# Refining a minibinder against archaeal ribonuclease P protein component 4

Our target is ribonuclease P protein component 4, from Archaea.

Target sequence: MGRRHVGKRDAKDIARERIETLFGLAEKEALGGSTARAKRYVTLALRLGERHKVRAGHKRTYCPSCYAFFTPPKNLRVRTHNGRVSMTCLECGHIIRYPVKRPRA

Starting binder: MSPVDALIKLIKINLKKYGKKPLSKKEEEALRKIFEKYSNSEKISVVGHRFIVAMGDDNVSKRNKEILAHAVFDALDVLQQ

Co-folded model of the target and the binder:
Amino acid sequence: MGRRHVGKRDAKDIARERIETLFGLAEKEALGGSTARAKRYVTLALRLGERHKVRAGHKRTYCPSCYAFFTPPKNLRVRTHNGRVSMTCLECGHIIRYPVKRPRA
Amino acid sequence: MSPVDALIKLIKINLKKYGKKPLSKKEEEALRKIFEKYSNSEKISVVGHRFIVAMGDDNVSKRNKEILAHAVFDALDVLQQ
Repeated sequence: MGRRHVGKRDAKDIARERIETLFGLAEKEALGGSTARAKRYVTLALRLGERHKVRAGHKRTYCPSCYAFFTPPKNLRVRTHNGRVSMTCLECGHIIRYPVKRPRA
Repeated sequence: MSPVDALIKLIKINLKKYGKKPLSKKEEEALRKIFEKYSNSEKISVVGHRFIVAMGDDNVSKRNKEILAHAVFDALDVLQQ
């Protein structure tokens, strides 16, 4: 009697697992100072999501312009103004304004 | 006390101050996970980034997003100074 394994996973489940692995590697490499390698892992993860029509996730963990993985305070500046938050990617200078707003009392 | 503990305490204080429902045990655990990876820094960019990621995360409940918004902006204003 063989060991029970979950049956063969479909391509989307495999893609989701690979995406999670790639974002983990992106974080590890970015924290270790390897900006270019981290960007490569981010873009690979996004391509997998696109190819397999699955949500890549990890929104706002990387720069939408240059795909640097954010490791604040090193490569990211955050400011608040008028009850809103903006972030500046220090790798490429792109300013990101989020639709997040201070609630009214 | 860890930075995550301090943030959770601030959230609890602000929820009470504004007459909001207190955190459940499950809600507190979820919030601790959101901030777990950067728990050793109080810099505005760390706290602000964690907040922005959480607000865009479909796995974070609408209730937790509301809790974060009520508490974290005050913390961000202090850290910005």

Every structure and outcome we discuss is computed rather than measured, so take each effect on binding as a plausible guess.

## Round 1: Positions 45 and 73

We begin with threonine in place of the binder's Ser45 and tyrosine in place of its Phe73. Together they are predicted to destabilize the complex severely. Originally, Ser45 touches target Pro73, while Phe73 nestles between target residues Gly83 to Val85 and Val100 to Arg102. The variant cannot be placed reliably on the target. Perhaps the ring has no room for an added hydroxyl, but either change could be responsible. The starting design remains the reference, our best design so far.

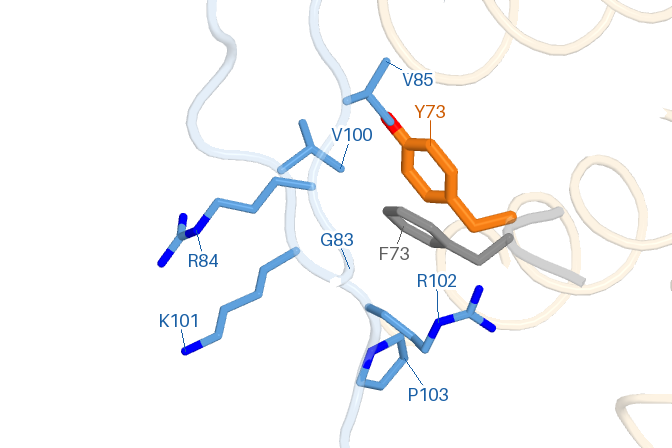
Tyrosine (orange) in place of binder Phe73 (gray), overlaid on the earlier pose, with target residues including Val85, Val100 and Arg102 in blue. Here and below, any dashes link polar atoms that lie close in one sampled model; the text goes by what most predictions agree on, which may be fewer bonds.

## Round 2: Position 69

Arginine in place of Ala69, on the binder's fourth helix, is expected to enhance affinity. Alanine touches only target Pro103. Arginine keeps that contact, reaches target Val100 and hydrogen-bonds to the backbone of target Lys101. Its length plausibly helps it lie along this loop. We carry it forward.

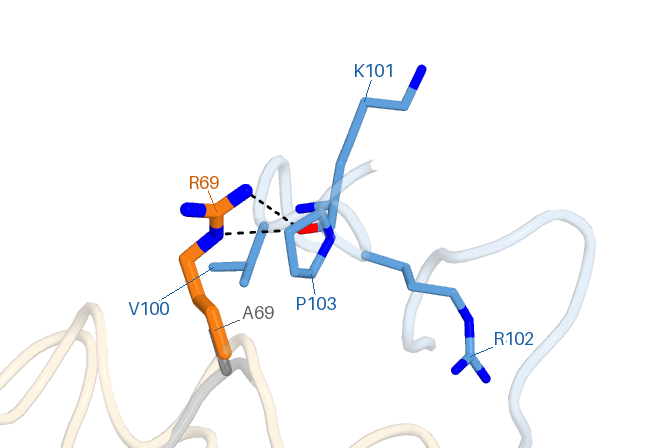
Arginine in place of binder Ala69, beside target residues Val100 to Pro103.

## Round 3: Position 72

On the same helix comes phenylalanine in place of Val72, which is computed to be favorable. Valine makes no lasting contact with the target, whereas the ring reaches Val85 on a target strand and presumably buries more nonpolar surface. The gain comes even though binder Tyr18, Met55 and Phe73 lose touch with target Ala105, Val100 and Arg84, respectively. This becomes the reference.

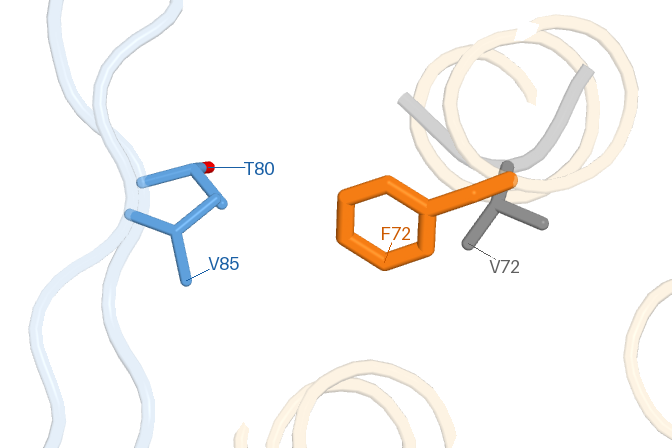
Phenylalanine in place of binder Val72, with target Thr80 and Val85.

## Round 4: Position 51

Now take valine in place of Phe51, on the binder's third helix. This is predicted to be very harmful. Phenylalanine rests against target Val100, and the shorter valine finds no stable partner. Binder Met55 regains its contact with Val100, but apparently cannot stand in for the large hydrophobic ring. We keep Phe51.

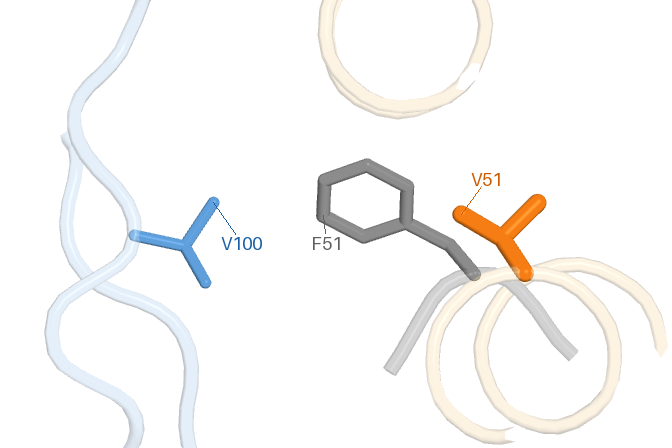
Valine in place of binder Phe51, with target Val100.

## Round 5: Position 72

Tyrosine in place of the binder's Phe72 is predicted to stabilize the complex. The ring trades its contact with target Val85 for one with target Thr80, to which it also hydrogen-bonds. Binder Phe73 now touches that threonine too, and binder Gln80 bonds to its backbone, while binder Val46 leaves target Pro72. A ring with a polar tip seems well matched to the threonine's hydroxyl. Tyr72 joins the reference.

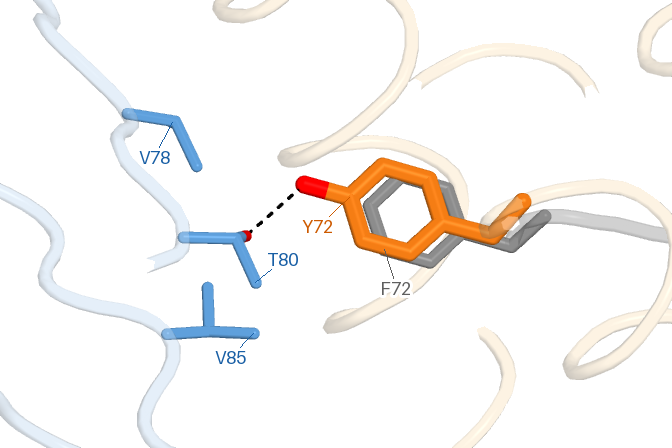
Tyrosine in place of binder Phe72, with target Val78, Thr80 and Val85.

## Round 6: Positions 34 and 41

Here the binder takes lysine in place of Ile34, on the second helix, and aspartate in place of Ser41, on the third. The pair is predicted to be helpful. Position 34 has no persistent target contact before or after. Ser41 has none either, but Asp41 lies against target Arg79, forming a salt bridge and a hydrogen bond from its own backbone. Binder Val46 also picks up target Pro73. Charge pairing is a tempting explanation, though this round cannot separate the changes. Both go forward.

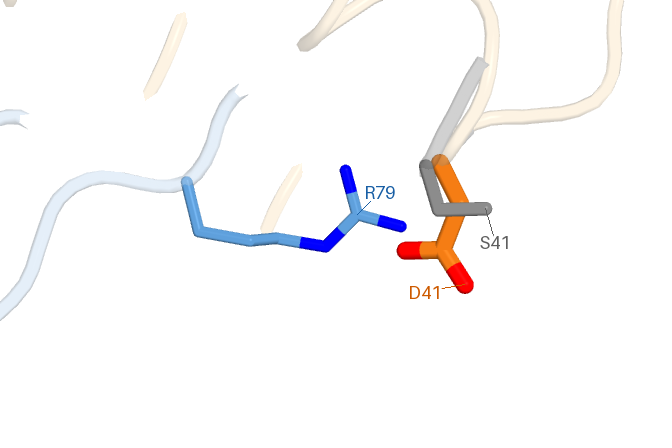
Aspartate in place of binder Ser41, with target Arg79.

## Round 7: Positions 41 and 76

Next, the binder has leucine in place of Asp41 and glycine in place of Leu76. These are expected to reduce affinity sharply. The binder sits differently, with the links from position 41 to target Arg79 gone and Leu41 only grazing target Pro73. Gly76 loses the contact that leucine makes with target Thr80, and glycine tends to loosen helices as well. Either loss could matter, and we keep neither change.

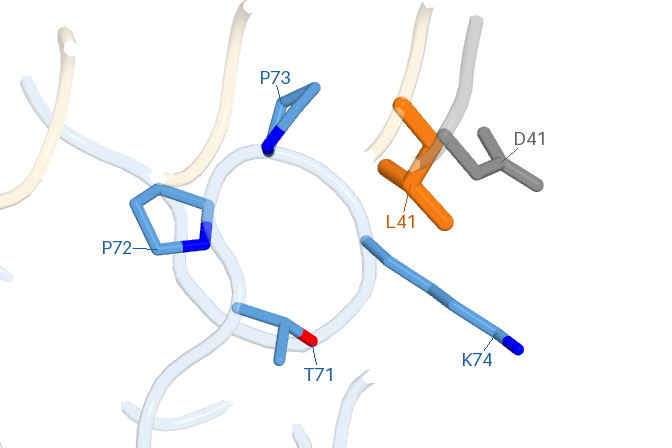
Leucine in place of binder Asp41, with the old binder overlaid on the new pose, near target Thr71 to Lys74.

## Round 8: Positions 41 and 70

What about serine in place of the binder's Asp41, with arginine in place of its His70? The combination is predicted to be harmless, but no improvement. Serine retains the backbone hydrogen bond to target Arg79 without the salt bridge, and Arg70 touches target Pro103 as histidine does. Binder Gln80 loses its bond to the backbone of target Thr80. So the salt bridge may be dispensable, unless Arg70 compensates. The reference stands.

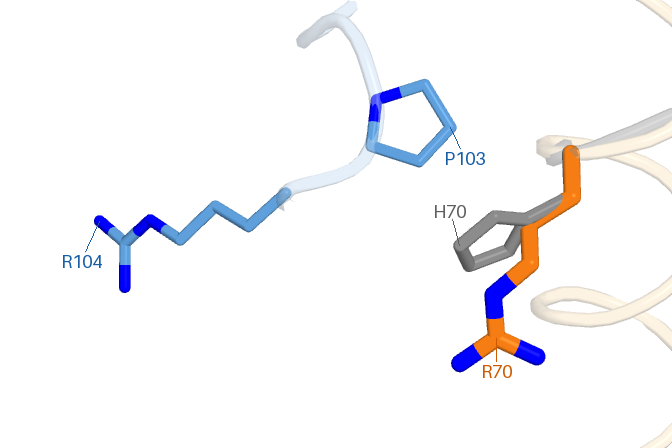
Arginine in place of binder His70, with target Pro103 and Arg104.

## Round 9: Positions 7 and 10

On the binder's first helix, we have alanine in place of Leu7 and phenylalanine in place of Leu10. The result is computed to be favorable. Neither position engages the target consistently in either design, and binder Ser45 and Val46 actually lose contacts with target Val78 and Pro73, respectively. The contacts do not explain this gain; altered packing within the binder is one possibility. Both changes enter the reference.

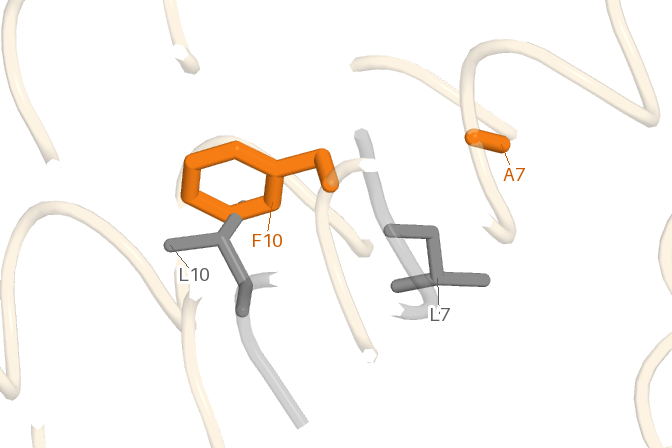
Alanine in place of binder Leu7 and phenylalanine in place of Leu10, with the old binder overlaid on the new pose.

## Round 10: Position 70

Tryptophan in place of the binder's His70 is expected to leave affinity about where it is. The bigger ring still touches target Pro103 and extends to target Arg104. An added contact, then, need not bring a predicted benefit. Histidine stays.

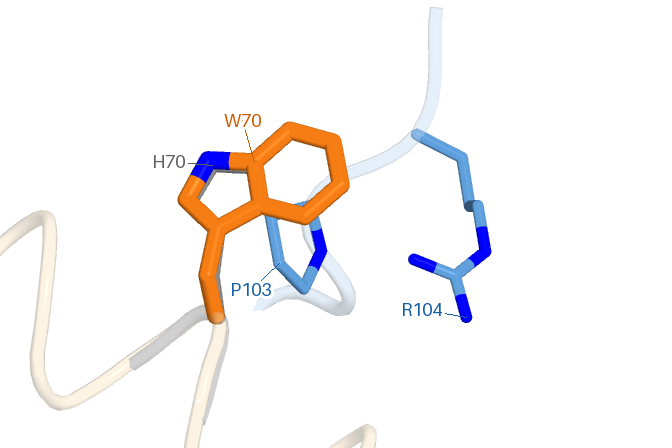
Tryptophan in place of binder His70, with target Pro103 and Arg104.

## Round 11: Position 49

Back on the binder's third helix, phenylalanine in place of His49 is computed to be neutral. Histidine sits among target Phe70, Pro72, Leu76 and Met87 and hydrogen-bonds to the backbone of target Arg60. Phenylalanine gives up that bond and exchanges Met87 for target Thr61. The salt bridge from binder Asp58 to target Arg55 also disappears. A greasier ring in these largely nonpolar surroundings may offset the losses. We retain His49.

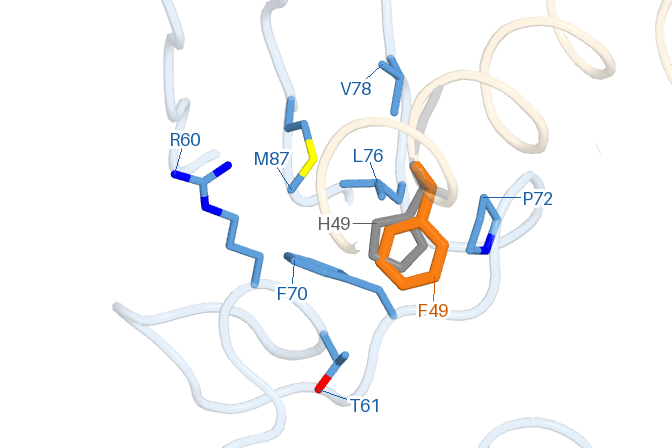
Phenylalanine in place of binder His49, with target residues including Arg60, Phe70, Pro72, Leu76 and Met87.

## Round 12: Positions 20 and 69

Glutamate in place of the binder's Lys20, together with lysine in place of its Arg69, is predicted to make little difference. Position 20 lies in a loop and holds no target contact with either charge. Lys69 keeps target Pro103 and adds target Val100, but lacks arginine's hydrogen bond to the backbone of target Lys101. Neither change is adopted.

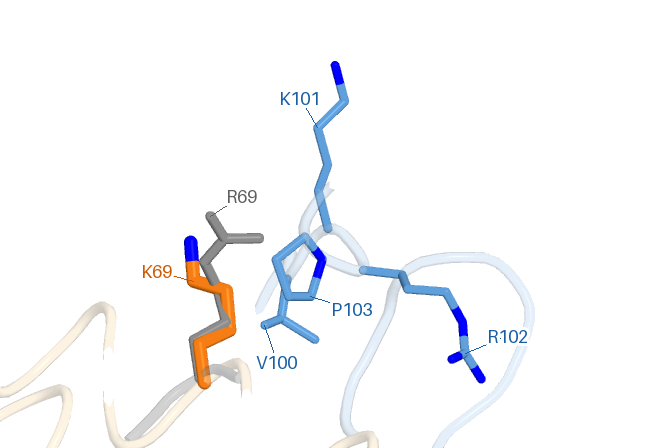
Lysine in place of binder Arg69, with target Val100 to Pro103.

## Round 13: Position 52

With leucine in place of the binder's Ile52, the complex is predicted to be about as stable. Both residues fit against target Val85, Met87 and Tyr98, and both use their backbone to hydrogen-bond with target Arg60. Leucine no longer packs against that arginine, and binder His49 loses target Met87. This hydrophobic patch seems to accept either shape. Isoleucine remains.

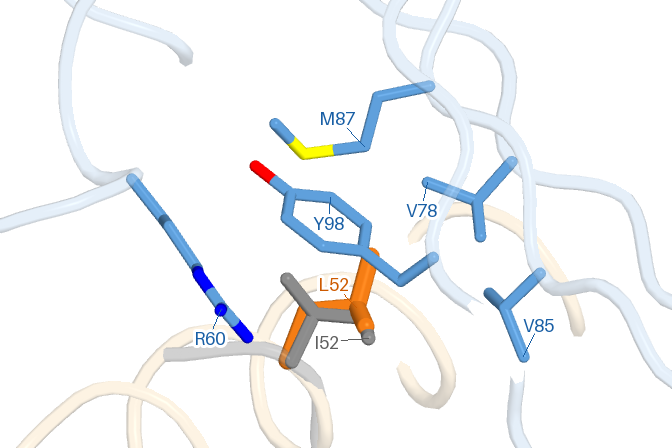
Leucine in place of binder Ile52, with target Arg60, Val78, Val85, Met87 and Tyr98.

## Round 14: Position 69

Now we see lysine in place of the binder's Arg69 on its own, and it is predicted to be harmless. Again the bond to target Lys101 goes, the contact with target Pro103 stays, and one with target Val100 appears. This suggests that Glu20 hides no real cost in round 12. The reference keeps arginine.

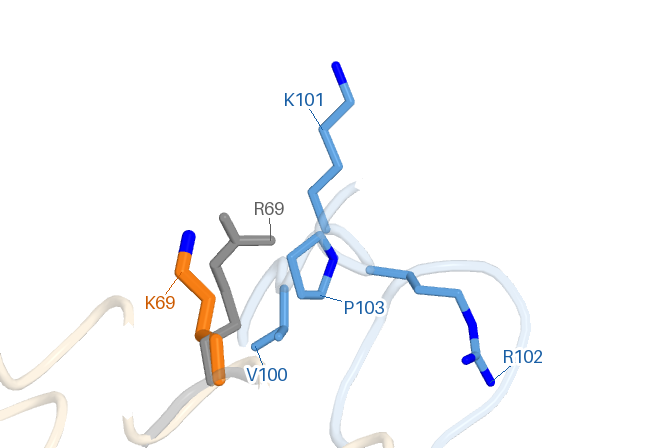
Lysine in place of binder Arg69, beside target Val100, Lys101, Arg102 and Pro103.

## Round 15: Positions 69 and 70

Consider glutamate in place of the binder's Arg69 and glutamine in place of its His70. Their combined effect is computed to be neither favorable nor unfavorable. Both positions still touch target Pro103, while the bond to target Lys101 is lost. Even reversing the charge at position 69 seems tolerated, at least alongside Gln70. We stay with the reference.

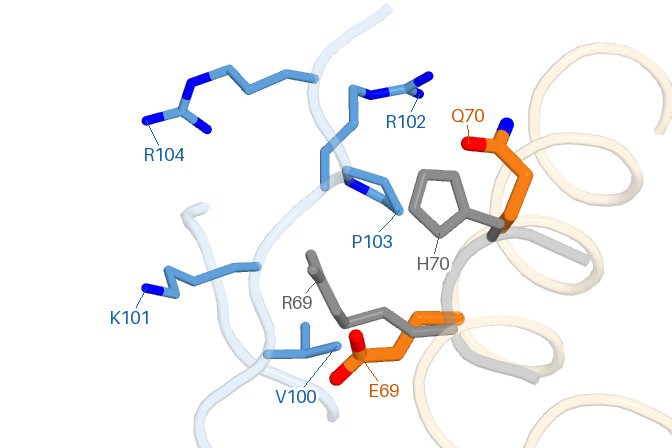
Glutamate in place of binder Arg69 and glutamine in place of His70, with target Val100 to Arg104.

## Round 16: Position 69

Glutamine in place of the binder's Arg69 is expected to have little effect on affinity. Without any charge, it reproduces both the contact with target Pro103 and the bond to the backbone of target Lys101. What the alternatives at this position share is greater length than alanine, so reach may explain round 2, although alanine is not retested in this background. Arginine stays.

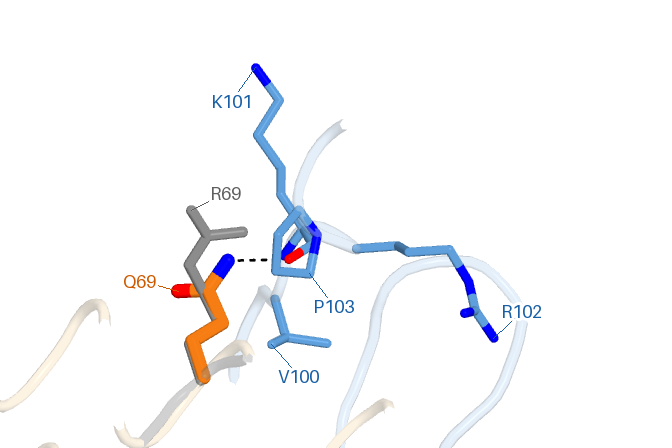
Glutamine in place of binder Arg69, with target Val100 to Pro103.

## Round 17: Positions 38 and 69

Phenylalanine in place of the binder's Tyr38 comes with lysine in place of its Arg69. The pair is predicted neither to stabilize nor to destabilize the complex. Either ring at loop position 38 leans on target Pro73, suggesting that the hydroxyl adds little. Lysine touches target Pro103 without bonding to target Lys101. The reference is unchanged.

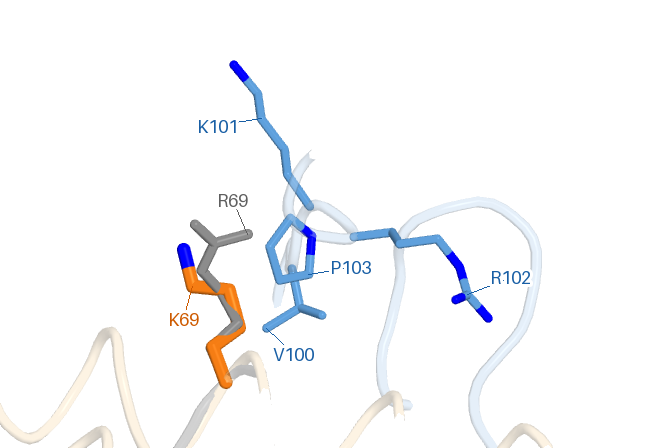
Lysine in place of binder Arg69, near target residues Val100 to Pro103.

## What the predictions favor

The best design overall comes from round 9, and it is expected to have much higher affinity than the start. It carries Ala7, Phe10, Lys34, Asp41, Arg69 and Tyr72.

Final binder: MSPVDAAIKFIKINLKKYGKKPLSKKEEEALRKKFEKYSNDEKISVVGHRFIVAMGDDNVSKRNKEILRHAYFDALDVLQQ

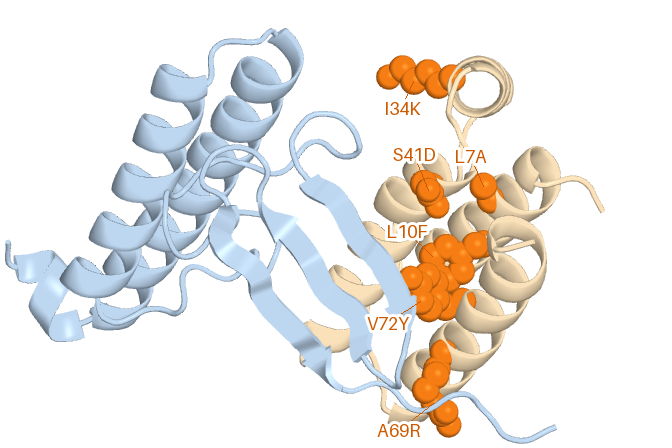
The whole final complex, with the target pale blue, the binder pale orange and side chains that differ from the start as orange spheres.

So what does this target want? The predictions favor a hydrophobic center with polar edges, presented mainly by the binder's third and fourth helices. On the third, that means a large nonpolar side chain at 51 against target Val100, isoleucine or leucine at 52 against target Val85, Met87 and Tyr98, and histidine or phenylalanine at 49. Small polar residues at 41 and 45 hydrogen-bond to target Arg79.

On the fourth helix, they favor an aromatic ring at 72, preferably tyrosine bonding to target Thr80, and a long side chain at 69, apparently of any charge. Binder Phe73 and Leu76 supply further packing, and binder Asp77 pairs with target Arg102, though none is tested alone. Binder position 70 is permissive. Away from the interface, Ala7 and Phe10 are favored as a pair.

The predictions argue against shrinking binder Phe51 to valine, combining Thr45 with Tyr73, or combining Leu41 with Gly76. For those pairs, we cannot say which change does the damage, so treat both with caution.